# Designing an antibody Fv against a Micromonosporaceae flavin reductase

Target, flavin reductase from Micromonosporaceae (residues unprefixed): MSLHVPTRPSWACAGCGHAWPCSDSRQQLTIEYADARVSLSIYLATNMVEAMTDLPAGHGGDLRWRFLGWL

Starting Fv (heavy chain H: and light chain L:, each numbered sequentially): VH: EVQLVESGGGLVQPGRSLTLSCGASGFTFSDDQMHWVRQAPGKGLEWVSGINGNGLFAGYADSVKGRFIISRDNAKNSLYLHMRSLTAEDTALYYCAKDPGDGSSPTGVLEYWGQGTLVTVSS VL: QSVLTQPPSVSAAPGQKVAISCSGSTSNFGNYYISWYQQFPGTAPKLLLYDNKKRPSGIPDRFSGSKSGTSATLGITGLQTGDEAVYFCSTEDNEYARILFGGGTKLTVL

Structure prediction before any mutation:
Amino acid sequence: MSLHVPTRPSWACAGCGHAWPCSDSRQQLTIEYADARVSLSIYLATNMVEAMTDLPAGHGGDLRWRFLGWL
Amino acid sequence: EVQLVESGGGLVQPGRSLTLSCGASGFTFSDDQMHWVRQAPGKGLEWVSGINGNGLFAGYADSVKGRFIISRDNAKNSLYLHMRSLTAEDTALYYCAKDPGDGSSPTGVLEYWGQGTLVTVSS
Amino acid sequence: QSVLTQPPSVSAAPGQKVAISCSGSTSNFGNYYISWYQQFPGTAPKLLLYDNKKRPSGIPDRFSGSKSGTSATLGITGLQTGDEAVYFCSTEDNEYARILFGGGTKLTVL
């Protein structure tokens, strides 16, 4: 199983090179956190906040949907 | 059975506002992402907006960002699209669609669709 | 710029088979999960396939899907006049999690 974790500052997936959370990471996180939805939300929100410091300003609403809207 | 029924469409003048509604039944409404997808007459499908199950996060197509607001009322099993500053390019049949968004599979799969409500923006 | 490109139309005779292509213009197409929708005139789209090849309940196995490289394919065998419709491919944009549709392919069964 490839590591589908974010790289900084681009927030591309280390495993596939696509924008994280990529499709594979979403599937893996869903399995890992199957009974821990709040913990998953916190993990993703923490990463979203870090991404806001690395990525261009003015995309905050898009990042909320990207990181948290799939839950 | 899952049912999605859109309403609120009609003929409006450019620059005006309109609110679309979608009544949902046959499933636990608050579990699923809901989406609006539109289809201009004789044209293809365009995703307009999505909202997650608890209503806290929404996404929008660039063509409507800043003008449209998606919302939901889980107590009423209802989805809304508030549209402002309408132009002729917004003329379309607007569908409400259900995405299971339960985290067990990738999202973005529009499992069930309503029949649509027509919005015509014309002088 | 369309991420998903489909031929505008295809045709085949009843009983035959047809393939409808859906091409991605991005190098990350291989990680996308492709869905297909069927739309008859005057009706809403209906989910036909998801996760590249999975069929929802009620969709017969003569509808099949595959994906390789920068292309996905909807295959229909044993064509019936009732299959005449527009077919859309769809995916979720990895960058902003927006839903994208191909332009649609009109199938004519002659």
């Amino acid at each position: 199983m490839s590591l589908h974790v974010p790289t900084r500052p681009s927030w591309a997936c280390a495993g596939c090179g696509h924008a994280w959370p990529c499709s594979d990471s979403r599937q893996q996180l869903t399995i890992e956190y199957a009974d821990a939805r709040v913990s998953l939300s916190i993990y993703l929100a923490t990463n979203m906040v870090e991404a806001m410091t690395d990525l261009p300003a003015g995309h905050g609403g898009d990042l909320r949907w990207r990181f948290l809207g799939w839950l | 059975e899952v049912q999605l029924v859109e309403s609120g469409g009609g003929l409006v003048q450019p620059g005006r506002s309109l609110t679309l509604s979608c009544g949902a039944s046959g499933f636990t409404f608050s579990d699923d992402q809901m989406h609006w997808v539109r289809q201009a007459p004789g044209k293809g499908l365009e995703w307009v907006s999505g909202i997650n199950g608890n209503g806290l996060f929404a996404g929008y197509a660039d063509s409507v960002k800043g003008r449209f607001i998606i919302s939901r009322d889980n107590a009423k099993n209802s989805l809304y699209l508030h549209m402002r500053s309408l132009t002729a390019e917004d003329t379309a049949l607007y569908y409400c669609a259900k995405d299971p968004g339960d985290g067990s599979s990738p999202t973005g799969v529009l499992e069930y669709w309503g029949q649509g409500t027509l919005v015509t923006v014309s002088s | 710029q369309s991420v998903l490109t489909q031929p505008p139309s295809v045709s085949a005779a009843p009983g035959q088979k047809v393939a409808i292509s859906c091409s991605g213009s991005t190098s990350n197409f291989g990680n996308y999960y492709i869905s297909w929708y069927q739309q008859f005139p005057g009706t809403a789209p209906k989910l036909l396939l998801y996760d590249n090849k999975k069929r929802p309940s009620g969709i017969p196995d003569r509808f099949s899907g595959s994906k390789s490289g920068t292309s996905a394919t909807l295959g229909i065998t044993g064509l019936q006049t009732g299959d005449e419709a527009v077919y859309f491919c769809s995916t979720e944009d990895n960058e902003y999690a927006r839903i994208l549709f191909g332009g649609g392919t009109k199938l004519t069964v002659l």

All structures and outcomes here were computed, and none rests on a binding measurement.

## Mutant 1

Changing H:Asn52 to Ser, H:Gly53 to Arg and H:Ser105 to Thr produced a mutant that ranked far higher than the starting design. In CDR-H2, H:Ser52 settled against Gly69, which the asparagine had only grazed. Where glycine had made no lasting contact, H:Arg53 hydrogen-bonded to the Trp70 backbone, lay against Leu71 and paired with it backbone to backbone. In CDR-H3, neither residue at H:105 engaged the target, and H:Gly103 lost its hydrogen bond to Thr30. The new hold on the target's C-terminal end probably explained the gain, although no edit was isolated. All three were carried forward.

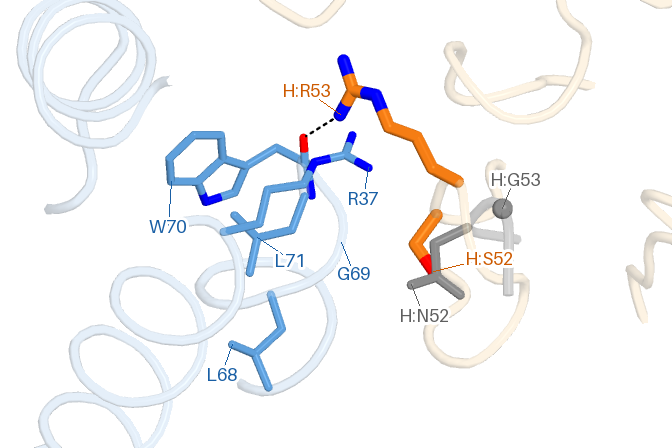
H:Asn52 to Ser and H:Gly53 to Arg, with old side chains in gray, new ones in orange and the target's Arg37, Leu68, Gly69, Trp70 and Leu71 in blue. Each close-up shows one of several predicted models, with close polar atoms joined by dashes; only those that persist from model to model count as bonds in the text.

## Mutant 2

With L:Arg98 to Asp, the mutant ranked worse than the best design so far. This CDR-L3 arginine had formed a salt bridge with Asp62, whereas aspartate found no stable partner. Placing one carboxylate near another was probably unfavorable, and a new contact between L:Asn94 and Ala19 did not compensate. Arginine was retained.

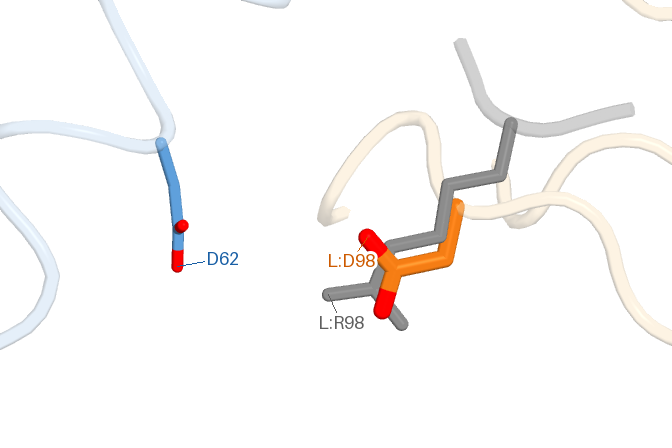
L:Arg98 to Asp, shown with Asp62.

## Mutant 3

The edit L:Asn94 to Asp left the ranking essentially unchanged. Both residues at this CDR-L3 position touched and hydrogen-bonded to His18. Asparagine had paired with Ala19 through its backbone, while aspartate rested on Ala19 and bonded to its backbone through the side chain. The similarly shaped residues appeared to do equivalent work, and the edit was not adopted.

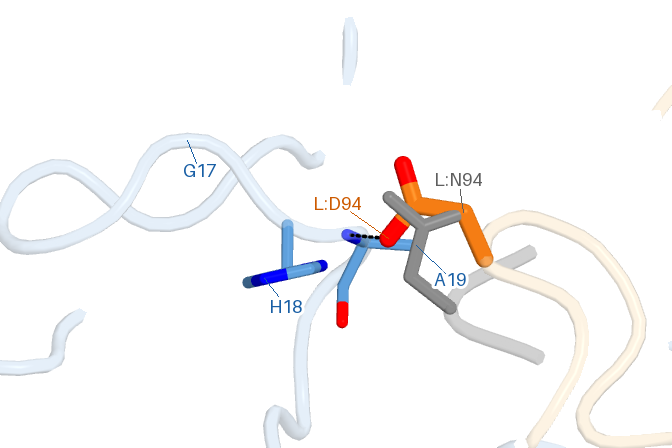
L:Asn94 to Asp beside Gly17, His18 and Ala19.

## Mutant 4

Combining H:Ile51 to Val, H:Ser52 to Arg and H:Phe57 to Leu was predicted to destabilize the complex severely. Beforehand, these CDR-H2 residues had brushed Trp65, rested on Gly69 and contacted Leu68, respectively. The mutant could not be placed reliably on the target, so its contacts were unknown. Arginine may have been too large for the space beside Gly69, but the other edits could also have contributed. None was kept.

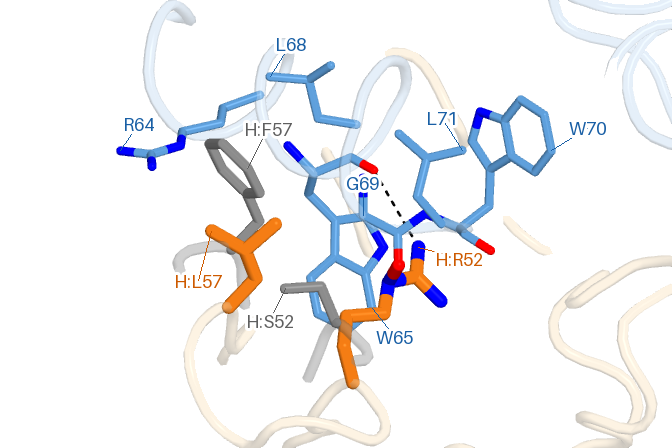
H:Ser52 to Arg and H:Phe57 to Leu, with Arg64, Trp65 and Leu68 through Leu71.

## Mutant 5

The mutant carrying H:Arg53 to Asp ranked far below the best design so far. Aspartate only skimmed Gly69 and Leu71, giving up arginine's hydrogen bonds to Trp70 and Leu71, and H:Gln33 lost contact with Trp70. The short acidic side chain probably could neither cover the leucine nor donate a hydrogen bond to the target's backbone. Arginine stayed.

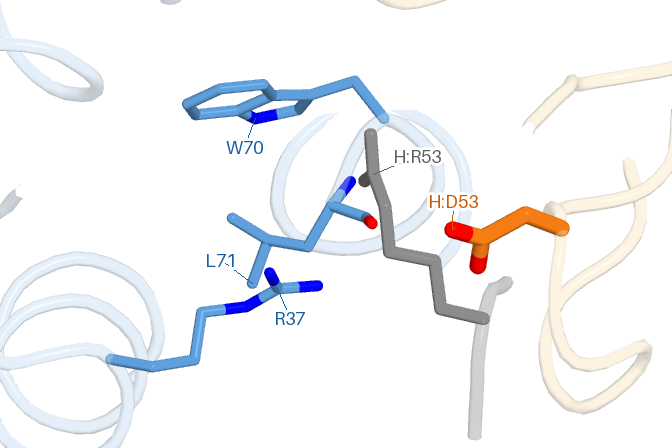
H:Arg53 to Asp near Arg37, Trp70 and Leu71.

## Mutant 6

Together, H:Phe57 to Tyr, L:Ala97 to Pro and L:Arg98 to Thr lowered the ranking. H:Tyr57 extended the Leu68 contact to Arg64, Trp65 and Gly69. In CDR-L3, however, L:Pro97 lay against Trp65 without alanine's backbone hydrogen bond to it, consistent with proline's lack of an amide hydrogen, and L:Thr98 lost the Asp62 salt bridge. The binder also shifted, separating H:Gln33 from Trp70, and L:Asn31 and L:Tyr32 from His18. Broader aromatic packing apparently did not offset these losses, and the edits were dropped.

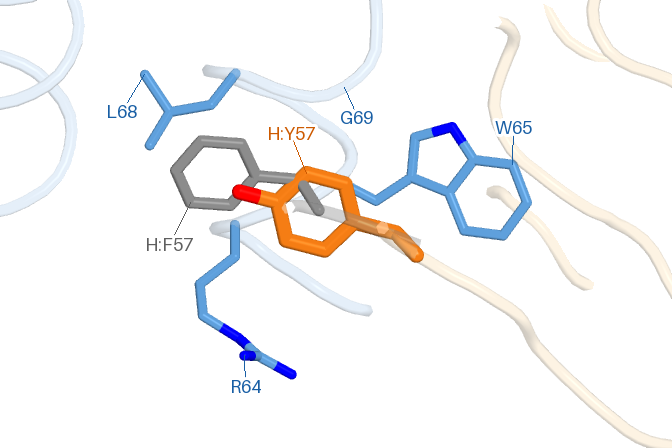
H:Phe57 to Tyr among Arg64, Trp65, Leu68 and Gly69.

## Mutant 7

A mutant with H:Ser52 to Pro, H:Phe57 to Tyr and H:Ala58 to Gly underperformed by a wide margin in silico. No dependable binding mode emerged to compare with the earlier contacts of H:Ser52 with Gly69 and H:Phe57 with Leu68, or the marginal ones of H:Ala58 with Gly61 and Trp65. Proline restricts a backbone and glycine loosens it, so CDR-H2 may have changed shape. All three edits were discarded.

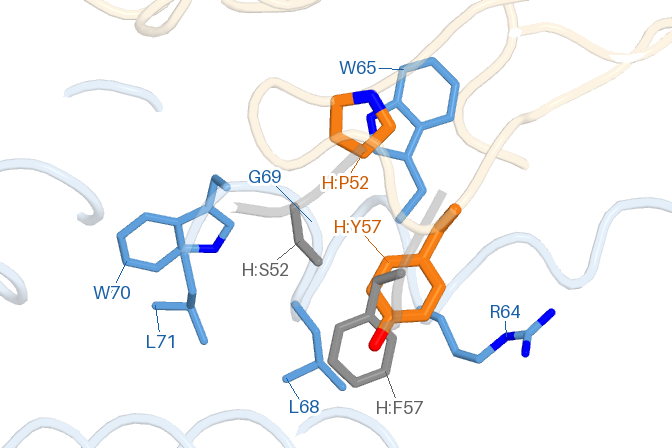
H:Phe57 to Tyr and H:Ser52 to Pro, with Arg64, Trp65 and Leu68 through Leu71.

## Mutant 8

Changing H:Arg53 to Gln made the design rank far worse. Its position on the target became uncertain, leaving no evidence that glutamine reproduced the contacts with Trp70 and Leu71. Since this neutral residue failed as aspartate had, arginine's reach and guanidinium group probably mattered more than simply avoiding an acid. The edit was rejected.

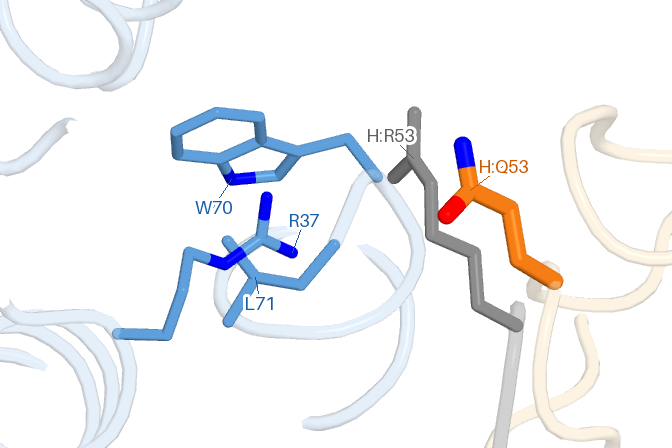
H:Arg53 to Gln, shown with Arg37, Trp70 and Leu71.

## Mutant 9

On its own, H:Ser52 to Ile was predicted to destabilize the complex strongly. Serine had sat against Gly69, but the isoleucine mutant gave no trustworthy arrangement of the chains. Glycine lets a partner approach the backbone closely, and a branched side chain probably did not fit there. A need for a small residue would also agree with the asparagine, arginine and proline variants. Serine was kept.

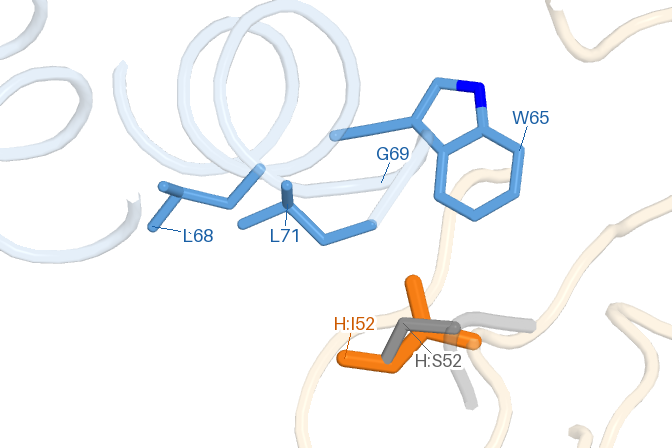
H:Ser52 to Ile beside Trp65, Leu68, Gly69 and Leu71.

## Mutant 10

With L:Glu95 to Ile, the mutant outperformed the best design so far in silico. The CDR-L3 glutamate had made only glancing contact with Ala19 and Arg66. Isoleucine leaned on Pro56, and both its backbone and that of L:Asn94 hydrogen-bonded to Arg66. Meanwhile, H:Gln33 exchanged its Trp70 contact for one with Trp65. Replacing a poorly paired charge with a hydrophobic group may have helped the loop settle against Arg66. The edit was carried forward.

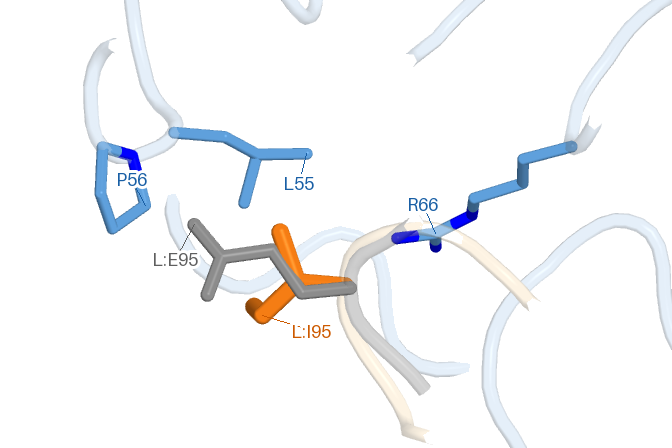
L:Glu95 to Ile near Leu55, Pro56 and Arg66, with the old binder laid onto the new pose.

## Mutant 11

The edits H:Ser104 to Lys and L:Tyr32 to Ser raised the ranking. In CDR-H3, serine had grazed Gln27 and lysine made no persistent contact; in CDR-L1, both residues at L:32 merely brushed His18. These contacts did not explain the gain. Elsewhere, H:Trp47 met Trp65 and H:Thr105 met Arg26 and Trp70, while the H:Thr107 hydrogen bond to Arg26 and the L:Ile95 contact with Pro56 disappeared. The benefit may therefore have been indirect, and both edits were carried forward.

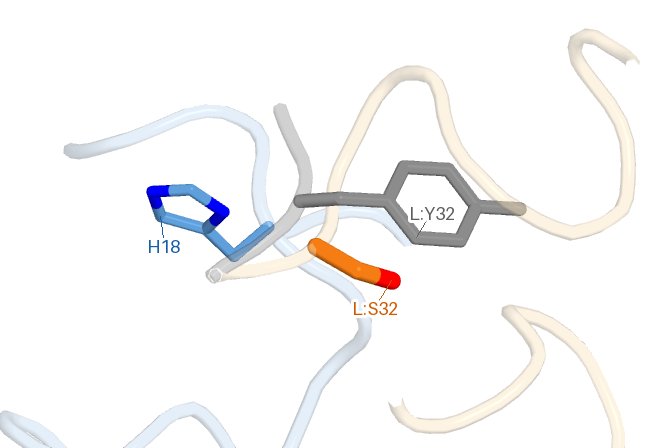
L:Tyr32 to Ser next to His18.

## Mutant 12

Introducing H:Arg53 to Lys, H:Thr105 to Arg and L:Tyr96 to Asp gave a lower-ranking mutant. H:Lys53 preserved the Leu71 contacts and no longer sat close to the like-charged Arg37, but lost the hydrogen bond to Trp70. H:Arg105 only grazed Ser23, abandoning threonine's contacts with Arg26, Gln27 and Trp70, and H:Pro106 disengaged from Arg26 and Trp70. In CDR-L3, L:Asp96 touched and hydrogen-bonded to His59 instead of covering Gly61, Asp62 and Leu63. Any of these losses could have been responsible, and no edit was kept.

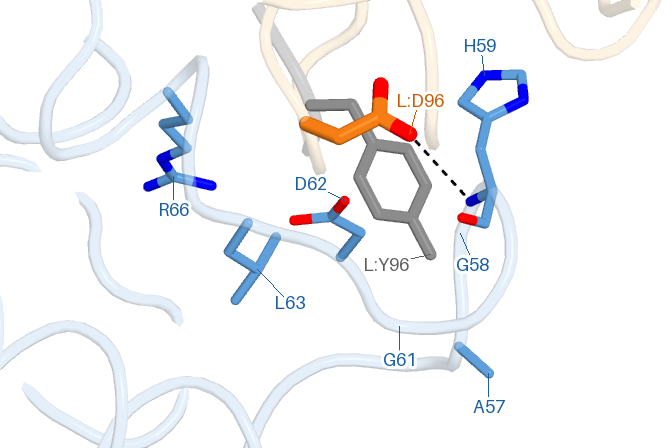
L:Tyr96 to Asp, with Ala57, Gly58, His59, Gly61, Asp62, Leu63 and Arg66.

## Mutant 13

The pairing of H:Gln33 to Phe with H:Ile51 to Phe ranked far lower than the best design so far. The CDR-H1 glutamine had contacted Trp65 and hydrogen-bonded to the Gly69 backbone, whereas phenylalanine, which lacks a polar group, lay against Trp70. H:Phe51, like isoleucine, scarcely reached Trp65. H:Arg53 lost its bond to Trp70, and H:Thr105 left Arg26 and Trp70. New contacts from H:Lys104 to Ser23 and Gln27, and from L:Asn31 to Ala19, did not compensate. The added bulk probably disturbed the hold on the target's C-terminal end, and both edits were dropped.

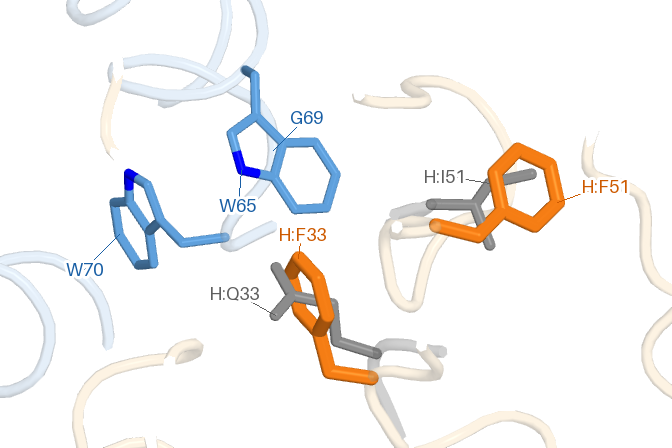
H:Gln33 to Phe and H:Ile51 to Phe near Trp65, Gly69 and Trp70.

## Mutant 14

After L:Arg98 to Leu, the design ranked about level with the best design so far. Leucine gave up the Asp62 salt bridge and only lightly touched His59 and Trp65, while L:Ile95 regained Pro56 and H:Thr105 lost Trp70. The salt bridge thus seemed dispensable in this background, suggesting that the earlier penalty for aspartate owed something to charge repulsion. Arginine remained.

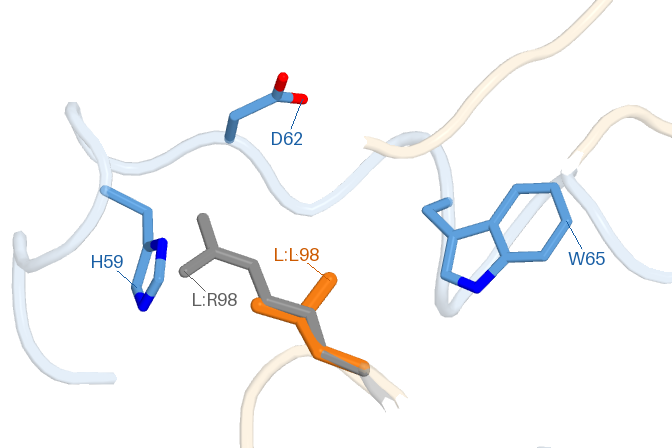
L:Arg98 to Leu, shown with His59, Asp62 and Trp65.

## Mutant 15

The combination of H:Gly50 to Thr, H:Ile51 to Glu and L:Tyr96 to Leu ranked far worse. Both CDR-H2 residues had lain just within reach of Trp65, and L:Tyr96 had covered Gly61, Asp62 and Leu63. The mutant's placement was too uncertain to read. Crowding near Trp65, a charge at a normally buried position and loss of the aromatic ring were all plausible causes. None of the edits was adopted.

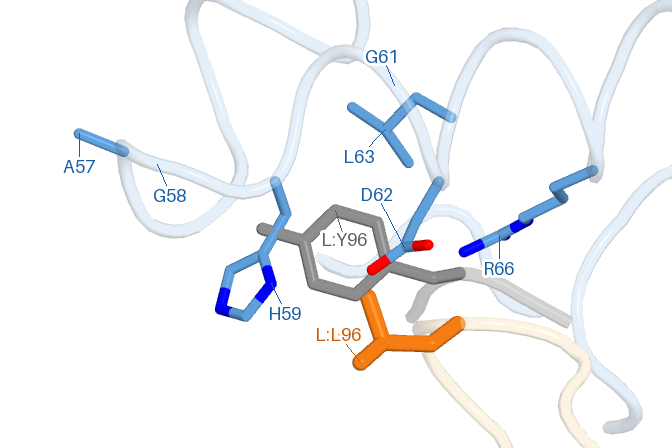
L:Tyr96 to Leu, with Ala57, Gly58, His59, Gly61, Asp62, Leu63 and Arg66.

## Final design

Mutant 11 was the best overall, ranking far above the start with a confidently predicted interface. It carried H:Asn52 to Ser, H:Gly53 to Arg, H:Ser104 to Lys, H:Ser105 to Thr, L:Tyr32 to Ser and L:Glu95 to Ile.

Final sequence: VH: EVQLVESGGGLVQPGRSLTLSCGASGFTFSDDQMHWVRQAPGKGLEWVSGISRNGLFAGYADSVKGRFIISRDNAKNSLYLHMRSLTAEDTALYYCAKDPGDGKTPTGVLEYWGQGTLVTVSS VL: QSVLTQPPSVSAAPGQKVAISCSGSTSNFGNSYISWYQQFPGTAPKLLLYDNKKRPSGIPDRFSGSKSGTSATLGITGLQTGDEAVYFCSTEDNIYARILFGGGTKLTVL

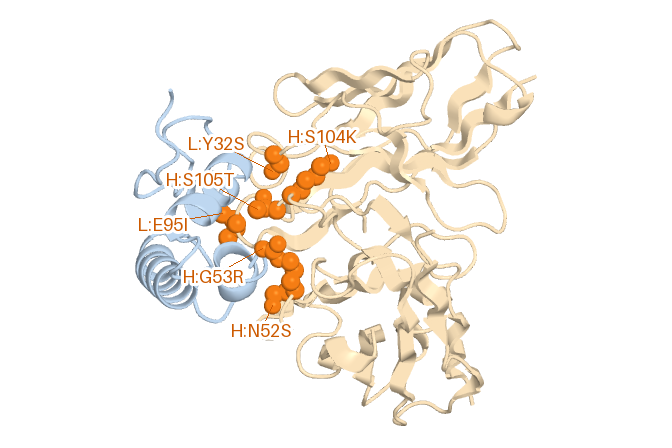
The whole final complex, with the target in pale blue, the binder in pale orange and side chains that differ from the start as orange spheres.

## What the target wants from a binder

The predictions favored a close fit to the target's C-terminal stretch. Single edits gave the clearest support to a small serine at H:52 against Gly69, and to arginine at H:53 reaching Trp70 and Leu71 despite the nearby Arg37. They also favored isoleucine over glutamate at L:95, whose backbone bonded to Arg66.

Other preferences rested on modelled contacts and combined edits. These were a polar H:Gln33 for the Gly69 backbone, aromatic H:Phe57 on Leu68 and L:Tyr96 across Gly61 to Leu63, and a backbone hydrogen bond from L:Ala97 to Trp65, which H:His35 and H:Trp47 also flanked. Compact H:Thr105 and H:Pro106 bridged Arg26 and Trp70, L:Asn31 and L:Tyr33 held His18, and H:Lys65 paired with Asp62. L:94 tolerated aspartate, and L:98 tolerated leucine.

The predictions argued against bulk at H:52, aspartate or glutamine at H:53 and an acid at L:98. Less certainly, they disfavored proline at H:52 or L:97, phenylalanine at H:33 and H:51 together, and loss of the L:96 ring.